The target was a DUF2513 domain-containing protein from Fibrobacter, possibly a single domain of it. The site, engaged by a nanobody, spanned strands and loops and combined acidic side chains, hydrophobic patches and a glycine-rich segment. All structures and outcomes described here were computed, and none was measured.

Target sequence: MERDMDLVREILLDIESVPAGCDWEHKDYGRNEDTVYEHIQIMKQAGLVSGGIHEGSGGRFPVSVKITWNGYEFLDASRDSKVWNSVKQKAMDSGVSLTFDVLLNALKMAAQTLDKLF

Starting nanobody: QVQLQESGGGLVQAGGSLRLSCVASGRTGSIKRSVWFRQAPGKERKFVAAIRGDIPDYAESVKGRFTISRDNAKNTVHLQMNSLKPEDTAVYYCHSYFRDIGRAYWGKGTQVTVSS

Folding the sequences together gives this model.
Amino acid sequence: MERDMDLVREILLDIESVPAGCDWEHKDYGRNEDTVYEHIQIMKQAGLVSGGIHEGSGGRFPVSVKITWNGYEFLDASRDSKVWNSVKQKAMDSGVSLTFDVLLNALKMAAQTLDKLF
Amino acid sequence: QVQLQESGGGLVQAGGSLRLSCVASGRTGSIKRSVWFRQAPGKERKFVAAIRGDIPDYAESVKGRFTISRDNAKNTVHLQMNSLKPEDTAVYYCHSYFRDIGRAYWGKGTQVTVSS
């Protein structure tokens, strides 16, 4: 399954919006349920979220899924849509394979130098 | 806002029974799923039992001893705990998902202590 970085960003924004005392719950992001849960697993492996997914005979549901400090670093760097889209377009144009760490660094650099380039 | 309140915890000897209750208050709408978790001192919070609709699910360590049920009032979930063991000692939390709100809430927890 290919990583969907737009979905990662959408999920992080949604978790951020959850009030204190509540847990994030699965929502329809225009993707099937399996894709969303697989991305939670990848995001956990990348250190962007903590918590997990309970899997049982009655199905899956998220438990205490919260944004980590590194997750906030990524979210803050990707929050501006112009920066986000610009970094994605440059990656597509160059054919460079991006890891989370490389993408995060590219987003931070793009945000710092955006005015200088234009 | 939604509040979840657990009750029915306490001290019991091994082999004994307790019945936990979790009552939801506020403008809740439909409960889609309710879950019991437990947390022993210094350990991670662990799944105990869930009920979605009328379909229960249990952790292997409690299967056959614990029964999760939902009251007809729709605002109360119960955990009947039989044949209690010292390893069942933990704080028990309820966790309920309300479809119309689109969020899950945690209760404050109730202490269960099983002495040998």

Numbering ran sequentially along each chain, not by an antibody scheme. At the start, the binder's CDR1 met target E25 and F61, CDR2 met target S57 and G58, and CDR3 lay along target P19, C22, D23 and E25. Its framework touched target D23, H54 and V63.

The first variant combined R52->K and A104->S. Binder R52 had hydrogen-bonded to the backbone of target G58, and A104 had shared a backbone hydrogen bond with target D23. With these substitutions, the predicted hold on the target tightened, and the variant became the current lead. S104 kept the backbone bond while packing against and hydrogen-bonding to target E25, whereas K52 only grazed G58. A small hydroxyl beside a carboxylate was a plausible source of the gain, although neither substitution was tested alone.

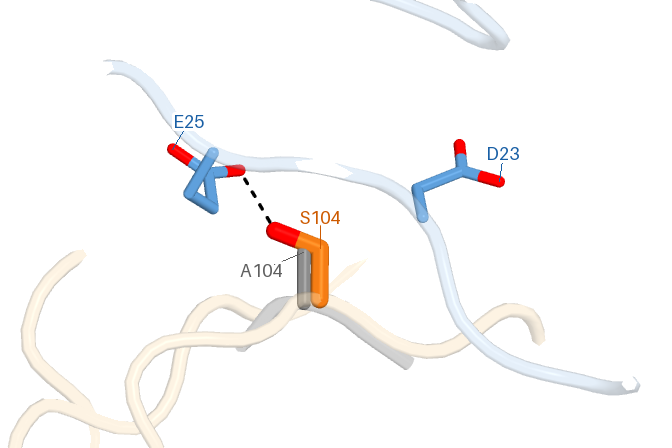
A104->S beside target D23 and E25, with the old side chain in gray, the new one in orange and target residues in blue. The close-ups each come from a single predicted structure, whose polar contacts are dashed; the discussion ignores those that don't recur across predictions.

R33->W and D57->Y came next. Binder R33 had formed a salt bridge with target E25 and rested on F61, while binder D57 had packed against target G56 and S57 and hydrogen-bonded to the latter. According to the prediction, this variant bound far worse than the current lead. No reliable pose emerged, but two bulky aromatics may have been poor replacements for polar partners.

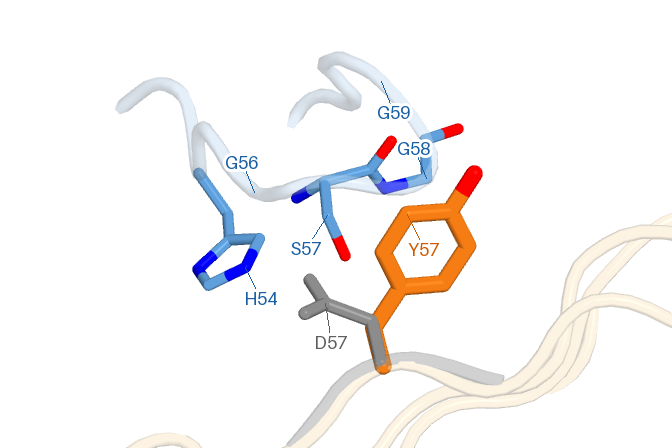
D57->Y laid onto the earlier design's pose, near target H54, G56, S57 and G58.

Y97->V and G102->S altered two CDR3 residues, of which the tyrosine had packed against target E25 and the glycine had brushed it. Following these substitutions, predicted binding was essentially unaltered, and the current lead was retained. V97 still packed on E25, and S102 only skimmed target E25, H26 and K27, suggesting that position 97 did not need a ring.

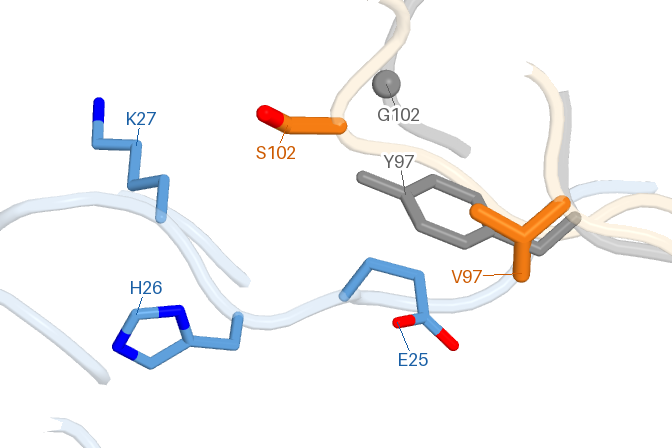
Y97->V and G102->S with target E25, H26 and K27.

V35->I enlarged a binder residue resting on target F61, and G102->T replaced the glycine near target E25. With this pair, modelled binding weakened. I35 still met F61, T102 made no persistent contact, and CDR2 gained some contacts. However, binder D57 lost its bond to the target S57 backbone, and binder W106 left target V63. Added bulk may have shifted the fit.

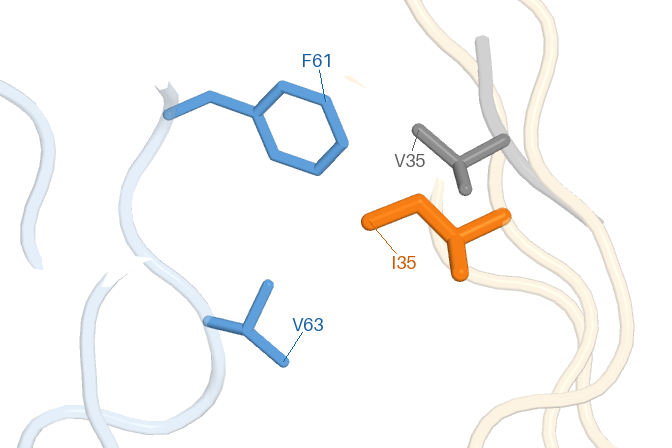
V35->I with target F61 and V63.

R33->L and Y97->W changed two binder residues that contacted target E25, the arginine also touching F61. The prediction indicated that, if they were made, binding would probably be severely compromised. The binder could not be placed with confidence. Leucine cannot form the salt bridge, which offered a likely explanation, though the larger tryptophan could have contributed.

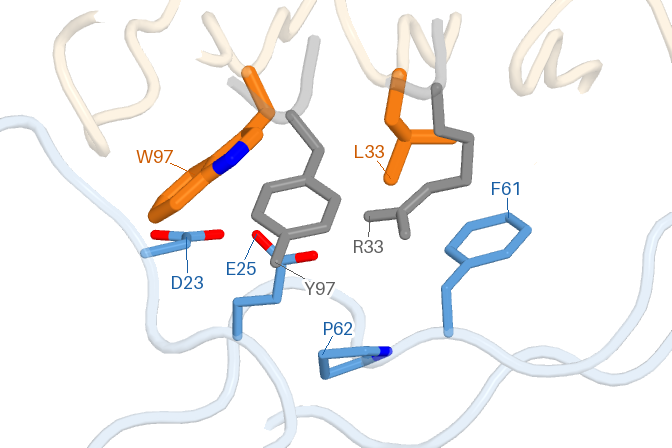
R33->L and Y97->W with target D23, E25, F61 and P62.

Y97->R was paired with R103->K. Binder Y97 had lain against target E25, and R103 across target V18, P19 and C22. With both substitutions, the computed hold was about the same, and the current lead stayed. R97 added a salt bridge to E25 and a hydrogen bond to the target H26 backbone, but K103 no longer reached V18, and binder D57 lost part of its contact with target S57. Gains and losses may have cancelled.

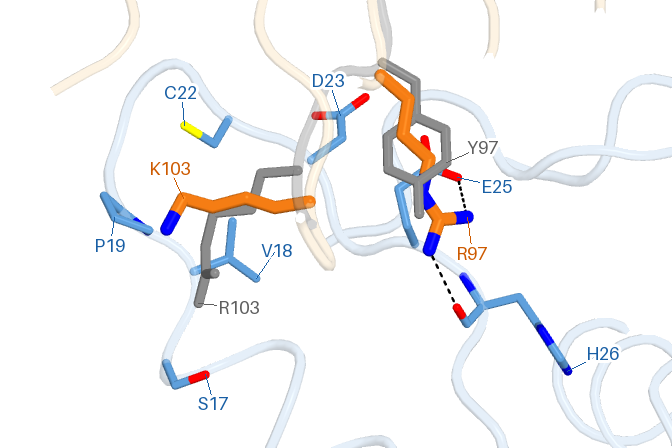
R103->K and Y97->R with target V18, P19, C22, E25 and H26.

R103->Y and S104->Y replaced the arginine on the target's V18, P19 and C22 patch and the serine bonded to target D23 and E25. The variant was predicted to bind worse than the current lead. Y103 covered the same patch, and Y104 kept the backbone bond but lacked the hydrogen bond to E25, a possible cause of the decline.

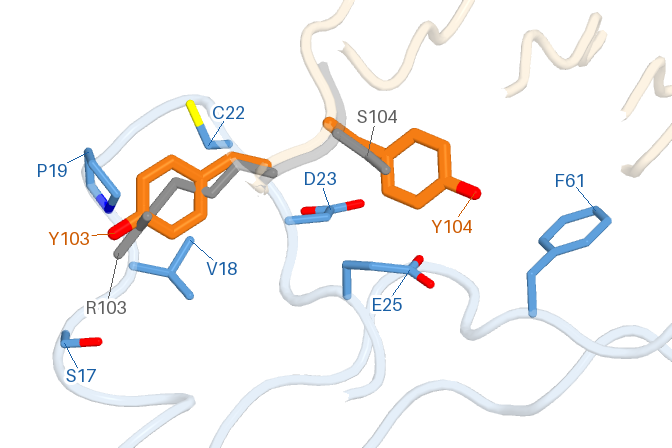
S104->Y and R103->Y with target V18, P19, C22, D23 and E25.

R33->K and D57->V changed the binder's salt-bridge partner for target E25 and its hydrogen-bond partner for target S57. Following these substitutions, predicted binding was sharply reduced, with no dependable pose. Lysine preserved the charge, so arginine's reach and flat guanidinium group may have mattered, but the loss of polarity at position 57 could equally have been responsible.

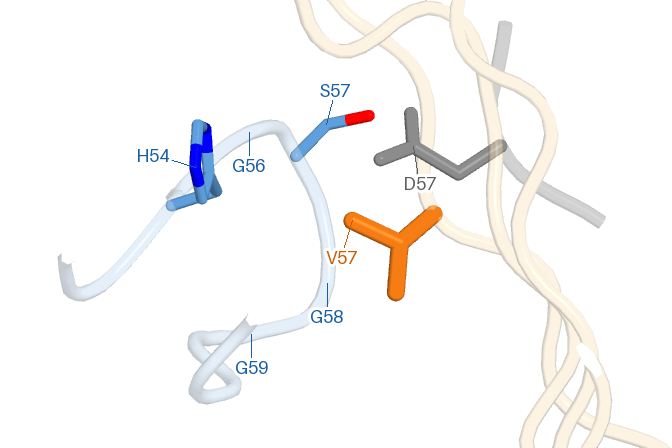
D57->V with target H54, G56, S57 and G58.

S104->H and Y105->M affected neighbouring binder residues, the serine bonded to target D23 and E25 and the tyrosine leaning on target C22. With this pair, modelled binding weakened greatly. The pose was too uncertain to assign contacts, leaving disturbed CDR3 packing as a conjecture.

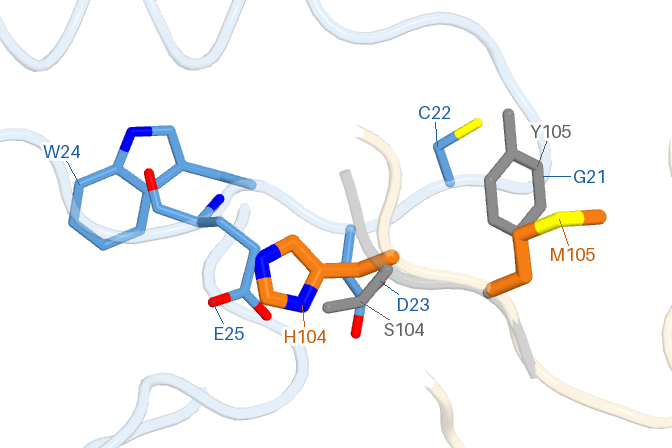
S104->H and Y105->M laid onto the earlier design's pose, near target C22, D23, W24 and E25.

K32->Y changed a CDR1 residue with no stable target contact, and R103->H changed the residue covering target V18, P19 and C22. If both were made, the prediction suggested, binding would probably improve, and this variant became the current lead. Y32 also made no lasting contact, and H103 covered the same patch, so the contacts did not explain the gain.

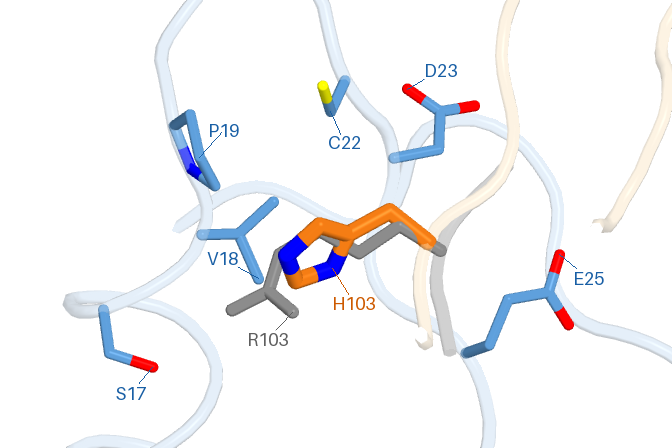
R103->H with target V18, P19 and C22.

G102->N and H103->S replaced the glycine that lightly touched target E25 and K27 and the histidine on target V18, P19 and C22. With these substitutions, the predicted hold loosened markedly. N102 remained peripheral, while S103 left the patch and only brushed E25. Serine was probably too small to cover this largely nonpolar surface, although an effect of the asparagine could not be excluded.

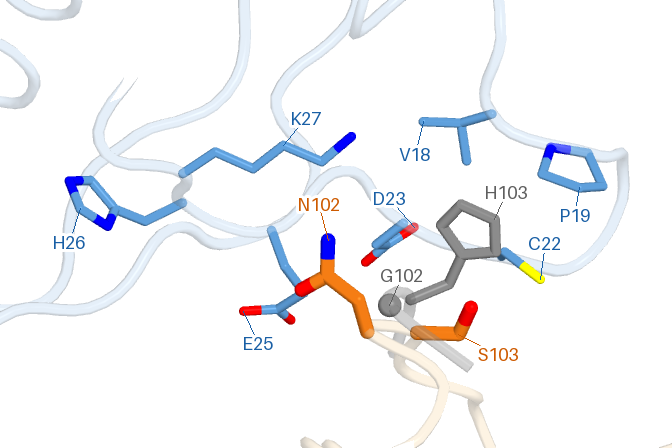
H103->S and G102->N with target V18, P19, C22, E25 and K27.

R33->P and S104->E replaced the binder's salt-bridging arginine and hydrogen-bonding serine at target E25. According to the prediction, the variant bound far worse than the current lead. No trustworthy pose was obtained. Removing a positive charge while adding a negative one near target D23 and E25 was probably unfavorable, and proline may also have distorted CDR1.

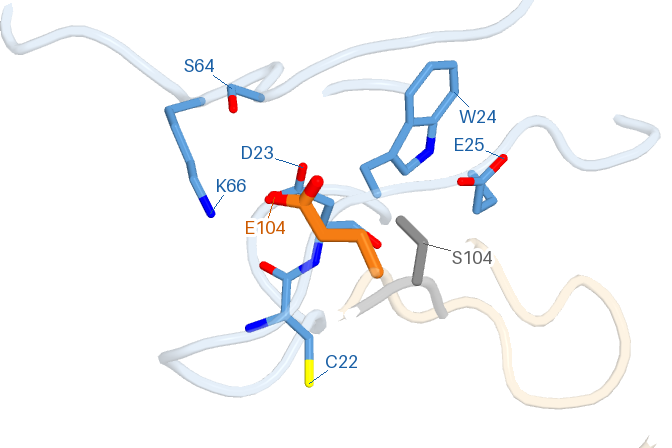
S104->E laid onto the earlier design's pose, near target C22, D23, W24 and E25.

D57->E was combined with I101->L. Binder D57 had hydrogen-bonded to the side chain and backbone of target S57, whereas I101 had no consistent contact. Following these substitutions, predicted binding was enhanced, and the variant became the current lead. E57 instead hydrogen-bonded to target H54 and the G58 backbone and packed on G56. Because L101 still made no steady contact, glutamate's longer reach was the likelier, though unproven, explanation.

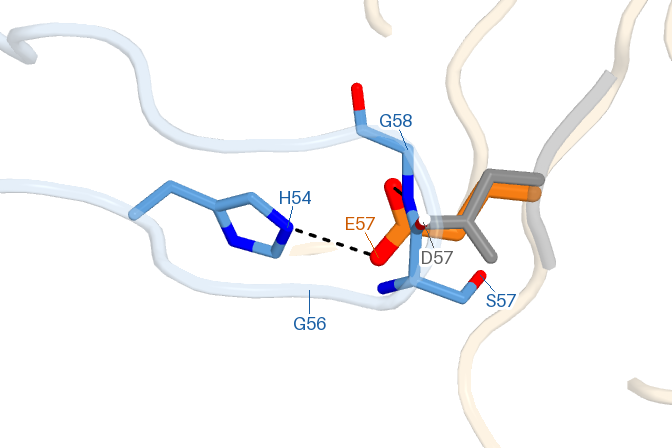
D57->E with target H54, G56, S57 and G58.

H95->Y and S104->H changed two binder residues hydrogen-bonded to target D23, the serine also engaging E25. With this pair, computed binding weakened greatly. Y95 gave up D23 for the backbone of target P62 and S64 and packing on V63. H104 kept the serine's contacts and added target F61, while binder K52 lost a bond to target G58 present in the current lead. The new contacts apparently did not offset those lost or the added bulk.

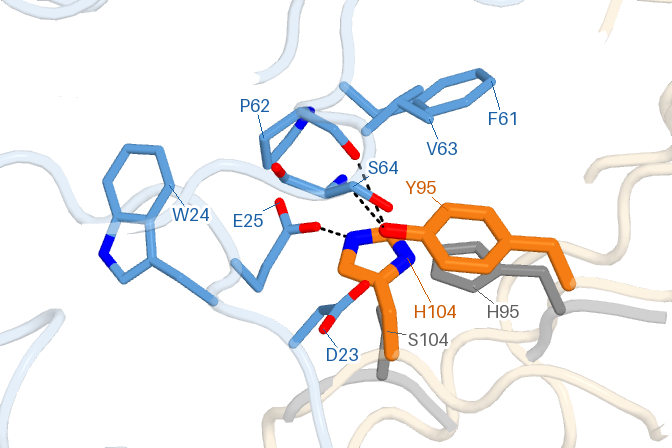
S104->H and H95->Y with target D23, E25, F61, P62, V63 and S64.

R33->E and S104->D placed acids at binder positions that had engaged target E25, along with F61 and D23 respectively. If they were made, binding would be expected to suffer severely. The binder adopted a different pose, with E33 hydrogen-bonded to target H54 and D104 against target S57. Repulsion from the target's acidic loop was the likely cause.

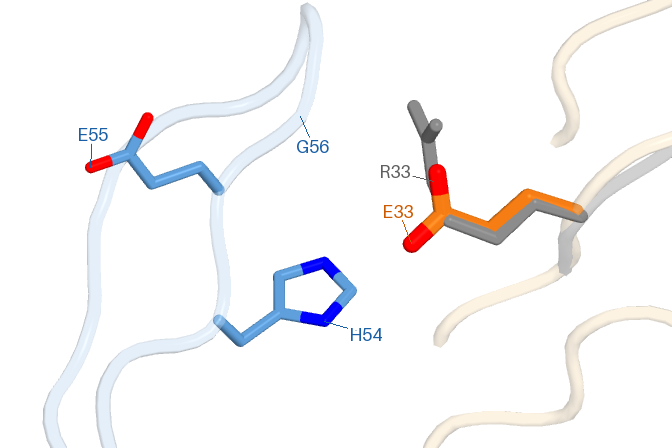
R33->E near target H54, E55 and G56, with the old binder laid onto the new pose.

G102->M and H103->Y replaced the glycine skirting target E25 and K27 and the histidine on target V18, P19 and C22. With both, the predicted hold was roughly unchanged, and the current lead was kept. M102 only grazed E25, and Y103 covered the same patch, which appeared to accept either ring.

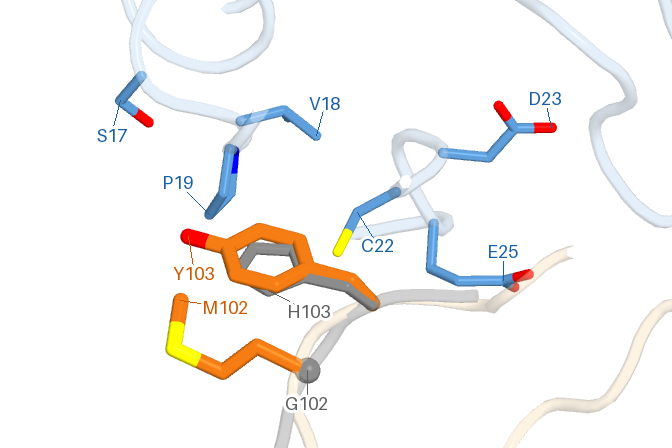
H103->Y and G102->M with target V18, P19, C22 and E25.

The best design overall carried K32->Y, R52->K, D57->E, I101->L, R103->H and A104->S. It was predicted to bind far better than the starting nanobody, with moderate confidence in the modelled interface.

Final sequence: QVQLQESGGGLVQAGGSLRLSCVASGRTGSIYRSVWFRQAPGKERKFVAAIKGDIPEYAESVKGRFTISRDNAKNTVHLQMNSLKPEDTAVYYCHSYFRDLGHSYWGKGTQVTVSS

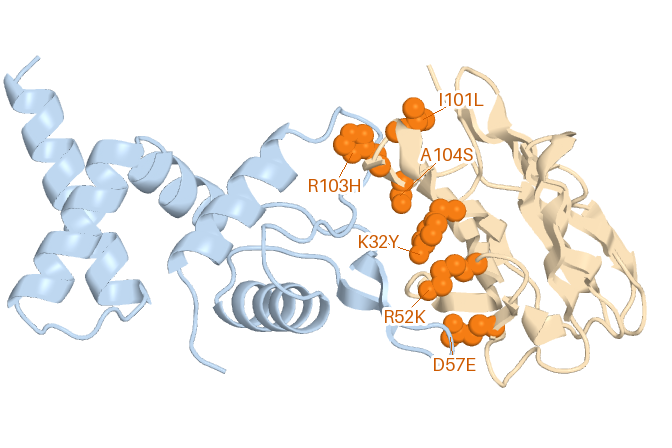
The final complex, with the target in pale blue, the binder in pale orange and side chains that differ from the start as orange spheres.

Taken together, the predictions favored a binder that complemented the target's acidic loop, with arginine at 33 and a small hydrogen-bond donor at 104 facing target E25, and binder H95 and W106 bonding to target D23. They also favored a side chain at 103 large enough to cover target V18, P19 and C22, such as histidine, and glutamate at 57 reaching target H54 and G58. Binder V35, F37, F47 and W106 supplied hydrophobic packing on target F61 and V63, while position 97 appeared more permissive. Because substitutions always came in pairs, these assignments remained inferences. The predictions disfavored variants that replaced R33, put bulky or acidic residues at 104, shrank 103 to serine, or enlarged 35 or 95.